# Fitting a minibinder to a DUF427 domain-containing protein

The surface covered by our binder was a patch of largely nonpolar strands, bordered by a short helix, a proline-containing loop and scattered charges. It belonged to a DUF427 domain-containing protein from Alphaproteobacteria.

The target sequence: MSATTIGHPAFKDAIRNPANADHLMVLQPVDRPVEIQLAGRTIARTTQAIRLVEIGRGVYPPRIYLPLADATVPLETVDKSTHCPLKGDAVYHAVDGVEVGWSYKSLDFAAAIDGLISFDGPTIRMIEDESTED

The starting binder, with three helices: GPPRYSRRQRAFMAAVRRAARSIPPGDRLGFKQLIAALLLRYGMRSPTERQRRRLLAEARREYEARQ

The predicted pose of the binder on its target:
């Protein structure tokens, strides 16, 4: 029989959906530089990335988020928005007309992800360690 | 064929197998907590979200196979 996520040490600093404490995310600083490439072109580089692990209906794949200011190319705003009761309102971004990710206007309790972008797409590569796995 | 796993990914899977024996059958919340905690401990990385999703799906299958 398992304890709730509230008491587990890994989740002591979790950010939780106020309406459902089992819907949560934990932010883990990435200990190394992160580079984002779009079809081989560097579009972001940061030393301030975080890894976000989220429990919702299941355990979601870990995602890299990084400050919008660390993009190395102009980001265009896409006329598209979605809402998450944990993370807030997503603003979608494109590079040269290709949608590449989203950032959040966070809810007050989730200020830690405010203005952070996560990149996604078939030609996106996230490089956390130039010499390592994957 | 089966995905090739890195040393870190193999360590994660071994930890899942060891810990799954402590989760009662049908305890979905306990399983989610276990997987999330191990993802955090191992700092799981992947160049694509698809590879990360595949790893998580295999971890789930390994847990279910041990119940």
């Amino acid at each position: 029989m398992s304890a709730t996520t509230i008491g587990h040490p890994a989740f002591k600093d979790a950010i939780r959906n106020p309406a459902n404490a089992d819907h949560l995310m934990v932010l883990q600083p990435v200990d190394r530089p992160v580079e984002i490439q779009l079809a081989g072109r560097t579009i972001a580089r940061t030393t301030q990335a975080i890894r976000l692990v989220e429990i919702g209906r299941g355990v979601y794949p870990p995602r890299i988020y990084l400050p919008l200011a660390d993009a190395t190319v102009p980001l265009e705003t896409v006329d598209k928005s979605t809402h998450c009761p944990l993370k807030g309102d997503a603003v979608y971004h494109a590079v040269d007309g290709v949608e590449v990710g989203w950032s959040y206007k966070s809810l007050d309790f989730a200020a830690a992800i405010d203005g952070l972008i996560s990149f996604d797409g078939p030609t996106i590569r996230m490089i956390e360690d130039e010499s390592t796995e994957d | 064929g089966p995905p090739r796993y890195s040393r870190r990914q193999r360590a994660f899977m071994a930890a899942v197998r060891r810990a799954a024996r402590s989760i009662p059958p049908g305890d979905r919340l306990g399983f989610k907590q276990l997987i999330a905690a191990l993802l955090l401990r191992y700092g799981m990385r992947s160049p694509t979200e698809r590879q990360r999703r595949r790893l998580l799906a295999e971890a789930r299958r390994e847990y279910e196979a041990r119940q």

Every structure and binding effect here was predicted, and none was measured. Each variant was built on the working design, the best binder up to that point.

## The central strands and their rim

The first variant changed serine 6 to tyrosine, leucine 40 to tryptophan and glycine 43 to tyrosine. Ser6 and Gly43 only grazed the target, while Leu40 nestled among its Phe11, Val26, Gln28 and Val53. The variant ranked far worse. No reliable pose emerged; tryptophan may have crowded the site, but the edits could not be separated.

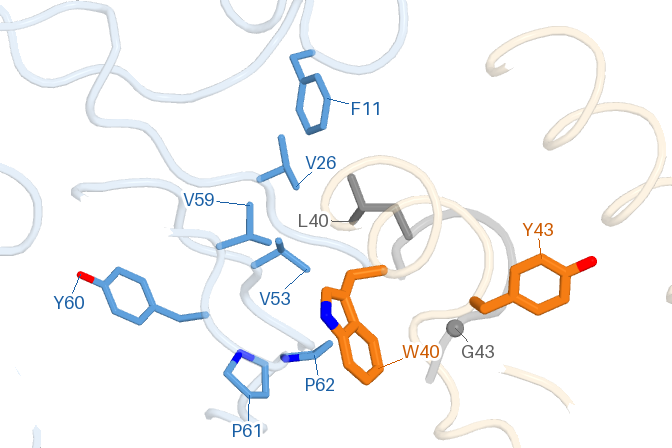
Leucine 40 to tryptophan and glycine 43 to tyrosine, with old side chains gray, new ones orange, and target residues including Phe11 and Val53 blue. In every panel, a dashed line is a polar contact in that particular model; the text counts only contacts that most of the models share.

Next came arginine 45 to glutamine and proline 47 to lysine. Arg45 had touched the target's Glu128 and Glu133, and Pro47 had shared a backbone hydrogen bond with its Met126. The ranking hardly moved. Gln45 lay against target Ile64, Met126 and Glu128, and Lys47 kept the backbone bond, which presumably needed no particular side chain.

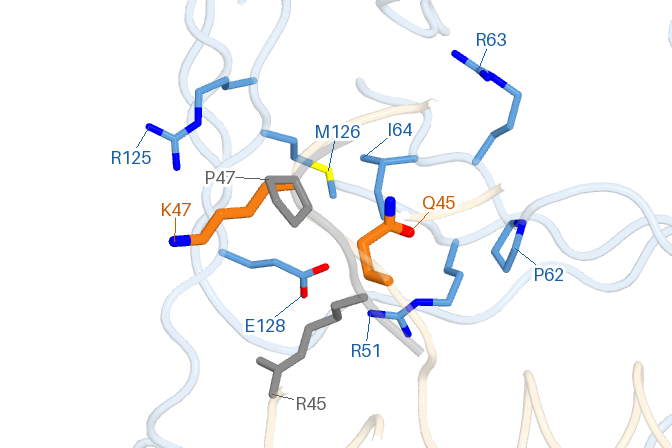
Arginine 45 to glutamine and proline 47 to lysine, with target Ile64, Met126 and Glu128.

Arginine 8 to asparagine and glutamate 49 to lysine altered residues salt-bridged to target Glu133 and Arg63, respectively. The modelled interaction got weaker. Lys49 paired with target Asp120 and Asn8 found no steady partner, so the new bridge may not have repaid the losses.

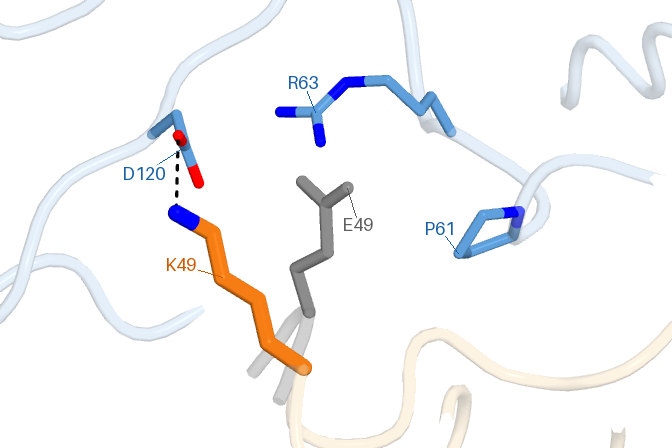
Glutamate 49 to lysine, with target Arg63 and Asp120.

Leucine 40 to glutamate and glutamate 49 to aspartate revisited the central patch and the bridge to target Arg63. This variant ranked far worse and could not be placed reliably. Burying a charge among nonpolar side chains seemed the likelier cause.

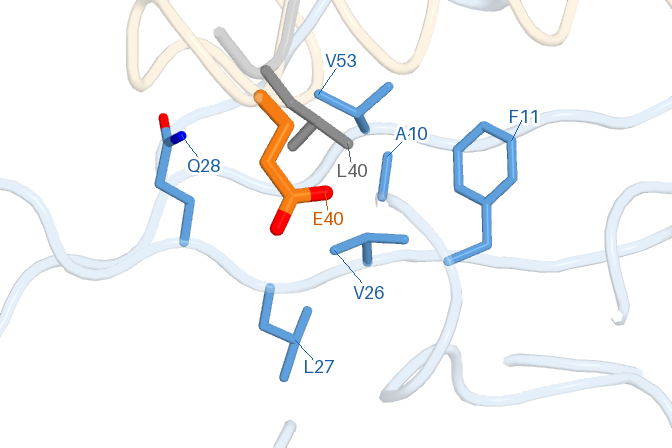
Leucine 40 to glutamate, laid onto the earlier pose, with target Phe11, Val26 and Val53.

## The proline loop and its neighbours

Glycine 43 to arginine came with arginine 52 to tryptophan. Gly43 had brushed target Gln28 and Arg51; Arg52 had bonded to the backbone of target Pro62, near the like charge of target Arg63. The variant ranked far better and became the working design. Arg43 reached the target's Gln28, Pro29 backbone and Asp31, forming a salt bridge with the last, while Trp52 spread across its Val59, Tyr60, Pro61 and Pro62. Aromatic rings sit well against prolines, and a repulsion was gone, so both edits plausibly helped.

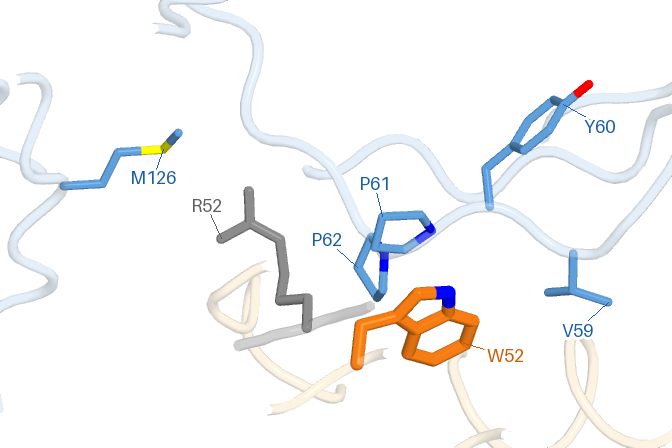
Arginine 52 to tryptophan, with target Val59 through Pro62.

Then came arginine 8 to isoleucine and leucine 39 to valine. Arg8 now lay near target Arg32, and Leu39 against target Val53 and Pro62. The ranking held level. Ile8 made no lasting contact, and Val39 kept leucine's partners, suggesting that a smaller nonpolar group sufficed.

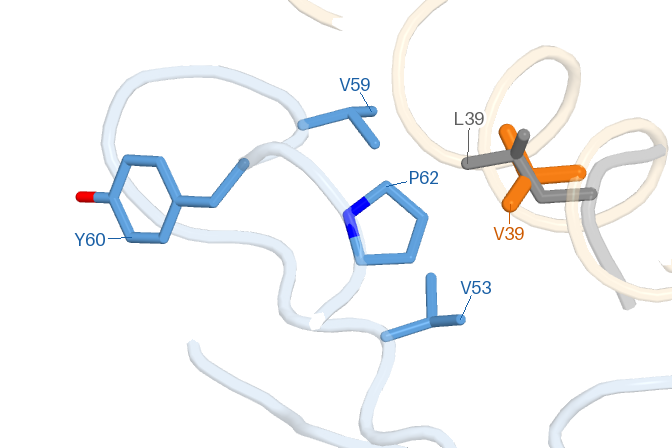
Leucine 39 to valine, with target Val53 and Pro62.

Another variant combined leucine 29 to phenylalanine, serine 46 to phenylalanine and tryptophan 52 to isoleucine. On the target, Leu29 had touched Asp22, Ser46 had hydrogen-bonded to Arg51 and Pro62, and Trp52 had covered the proline loop. It ranked worse. In a shifted pose, Phe29 added target Met1 and Phe46 met target Ile64, but Ile52 retained only the prolines. Reduced coverage of the loop may have contributed.

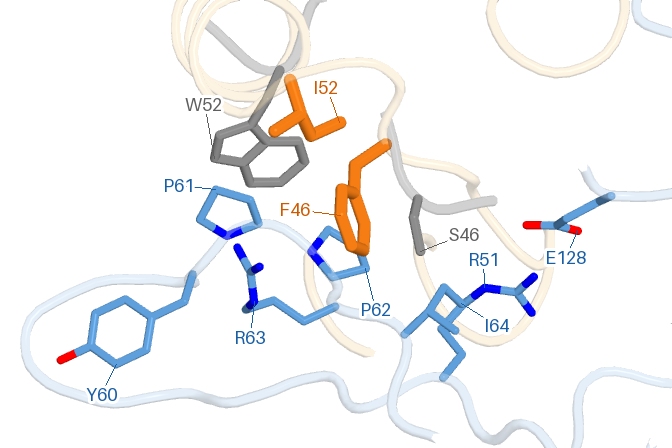
Serine 46 to phenylalanine and tryptophan 52 to isoleucine, with target Pro61, Pro62 and Ile64.

## The second helix and the loop beyond it

Isoleucine 23 to glycine changed a residue without steady contacts, and alanine 36 to serine one resting on target Phe11 and Ile55. Together they left the modelled interaction much as before. Ser36 kept the same neighbours, probably because it was nearly as small.

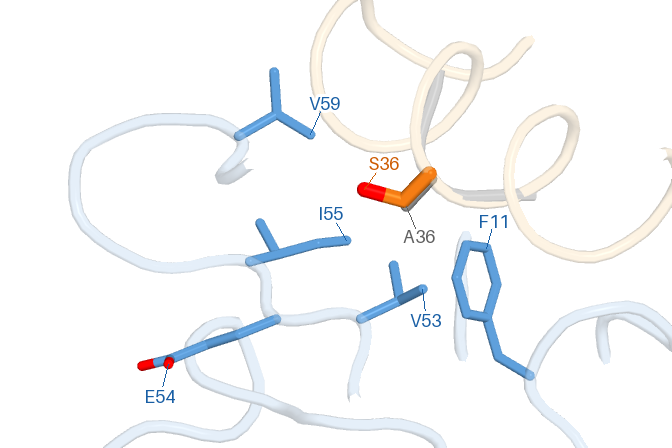
Alanine 36 to serine, with target Phe11 and Ile55.

Arginine 41 to glutamine accompanied arginine 43 to serine. Only Arg43 had engaged the target, at Gln28, Pro29 and Asp31. The modelled interaction weakened. Gln41 stayed unengaged and Ser43 merely skimmed the surface, pointing to the loss of Arg43's reach.

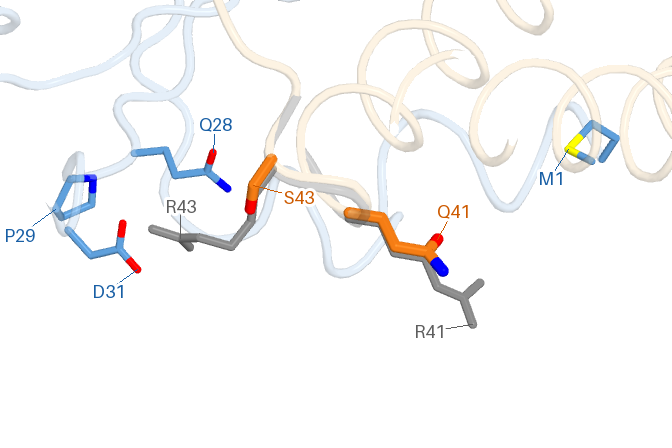
Arginine 43 to serine and arginine 41 to glutamine, with target Gln28, Pro29 and Asp31.

The next pair was arginine 8 to histidine, near target Arg32, and leucine 34 to tyrosine, at a position without a steady partner. The variant ranked about the same. The new histidine stayed free, Tyr34 met target His8, and the pose shifted, costing Arg43 some contacts. Gains and losses perhaps cancelled.

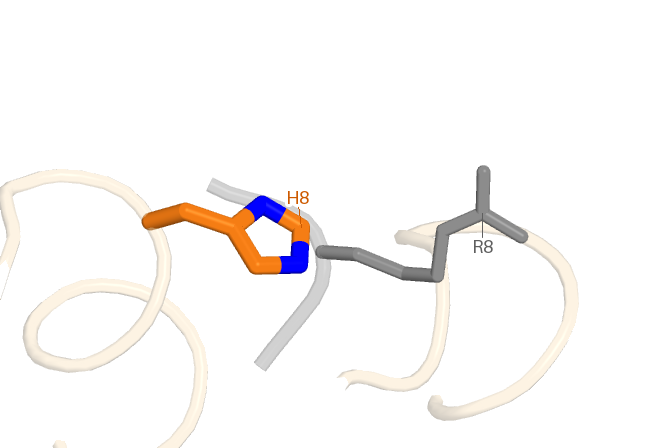
Arginine 8 to histidine, with the old binder laid onto the new pose and no target residue near enough to draw.

Arginine 8 to leucine was then joined by leucine 40 to alanine and arginine 45 to tyrosine. Arg8 and Arg45 had lain near target Arg32, Arg45 also touching target Arg51 and Glu128, while Leu40 had filled the central patch. The ranking was essentially unchanged. In a different pose, Ala40 made little contact and Tyr45 hydrogen-bonded to target Arg51 and Glu128, possibly compensating for the missing leucine.

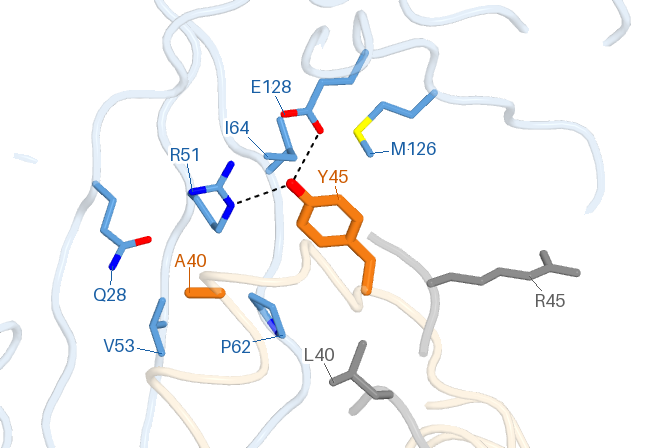
Arginine 45 to tyrosine and leucine 40 to alanine, the old binder laid onto the new pose, with target Arg51, Val53 and Glu128.

Alanine 36 to glutamine and arginine 45 to tryptophan changed residues facing the target's Phe11 and Ile55, and its Arg51 and Glu128, respectively. The modelled interaction got much weaker. Gln36 bonded to the backbone of target Glu54 and Tyr60, Trp45 kept only target Arg51, and the shifted binder lost contacts at Leu39 and Leu40. A long polar side chain may have pulled the helix out of place.

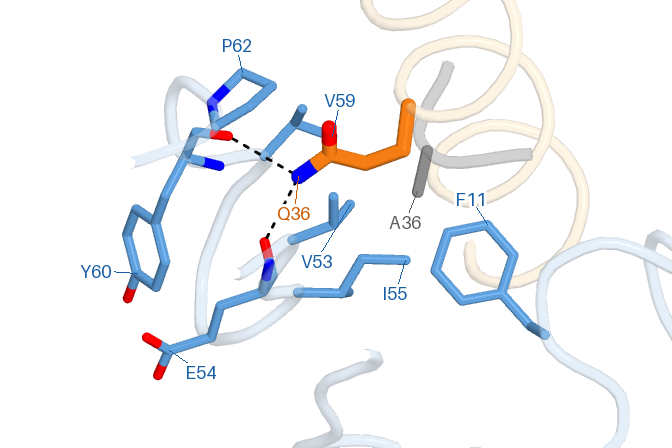
Alanine 36 to glutamine, with target Phe11, Glu54 and Tyr60.

Glutamine 33 to asparagine came with leucine 39 to phenylalanine. Gln33 had touched target Thr4 and Phe11, and Leu39 target Val53 and Pro62. The result ranked worse. Asn33 bonded to target Thr5 and Phe39 added target Val59, but the pose shifted and binder Lys32 lost contacts around target Ile55, perhaps because of the ring's bulk.

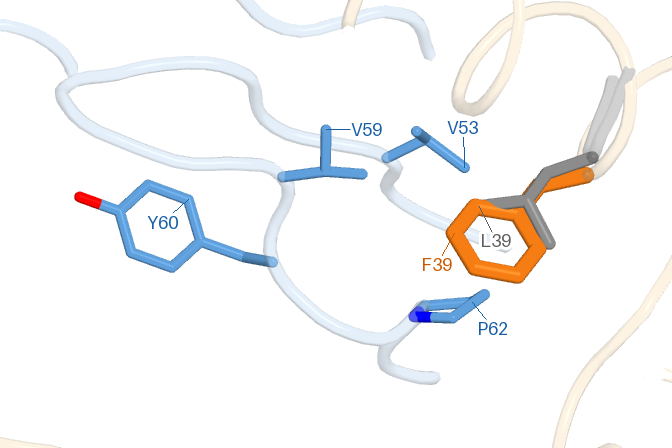
Leucine 39 to phenylalanine, with target Val53, Val59 and Pro62.

Leucine 34 to isoleucine and alanine 36 to methionine followed; only the alanine had steady partners, target Phe11 and Ile55. The ranking stayed about level. Ile34 remained free, while Met36 extended to target Leu24, Val26 and Val53. The pose shifted, and losses elsewhere may have offset that packing.

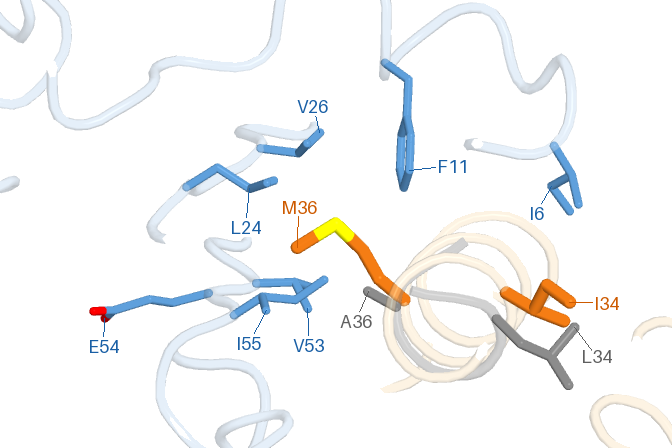
Alanine 36 to methionine and leucine 34 to isoleucine, with target Phe11, Leu24 and Val26.

Alanine 37 to serine altered a glancing contact around target His8, and arginine 43 to leucine the partner of target Asp31. The modelled interaction scarcely changed. In a shifted pose, Ser37 hydrogen-bonded to target His8 and Leu43 leaned on target Arg51. Apparently other contacts could stand in for the salt bridge.

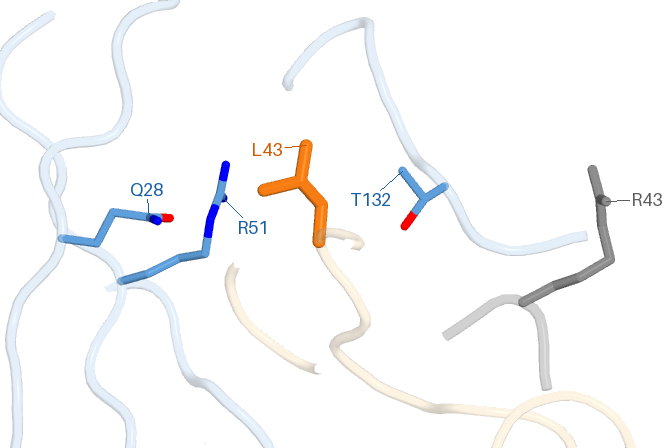
Arginine 43 to leucine, the old binder laid onto the new pose, with target Gln28 and Arg51.

## The flanks of the interface

Alanine 19 to glutamate was paired with serine 46 to proline. Ala19 had no steady partner, whereas Ser46 had bonded to target Arg51 and Pro62. The variant ranked better and became the working design. Glu19 stayed off the target, and Pro46 settled against target Ile64. Phenylalanine had reached that residue too, so proline's stiffening of the loop may have mattered, though neither edit was tested alone.

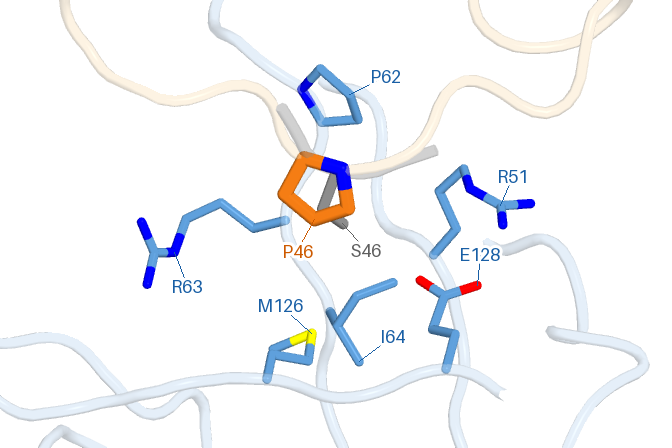
Serine 46 to proline, with target Arg51, Pro62 and Ile64.

Methionine 13 to leucine, leucine 29 to glutamine and arginine 66 to alanine came together. Only Leu29 had steadily touched the target, at Thr4 and Asp22. The modelled interaction got stronger, and the edits were kept. Gln29 hydrogen-bonded to the backbone of target Asp22, plausibly suiting this polar edge. Leu13 and Ala66 made no lasting contact, but indirect effects remained possible.

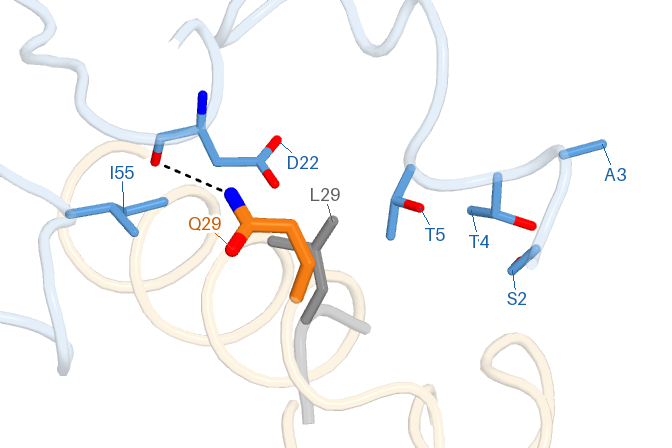
Leucine 29 to glutamine, with target Thr4 and Asp22.

## The interface as a whole

That variant was the best overall, ranking far better than the start, with a confidently predicted interface.

Its sequence: GPPRYSRRQRAFLAAVRREARSIPPGDRQGFKQLIAALLLRYRMRPPTERQWRRLLAEARREYEAAQ

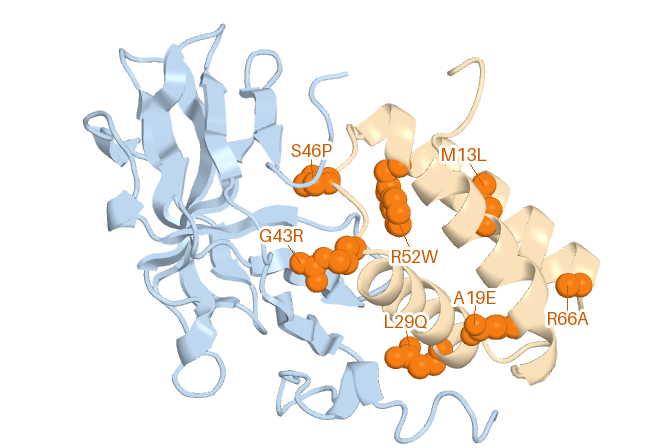
The final complex, with the target pale blue, the binder pale orange and side chains that differ from the start as orange spheres.

So what did this target want? The predictions favored a second helix with compact nonpolar side chains: binder Ile35, Ala36, Leu39 and Leu40 over the target's Phe11, Val26, Val53, Ile55 and Val59, with binder Lys32 and Gln33 alongside. Around that core, they favored a broad aromatic at binder position 52 for the proline loop, proline at 46, a long side chain such as arginine at 43, and a hydrogen-bonding glutamine at 29.

They argued against tryptophan or a negative charge at 40, glutamine at 36, phenylalanine at 39, serine at 43 and isoleucine at 52. All these preferences were inferred from edits made in groups, and extra contacts did not improve the ranking when the pose shifted to make them.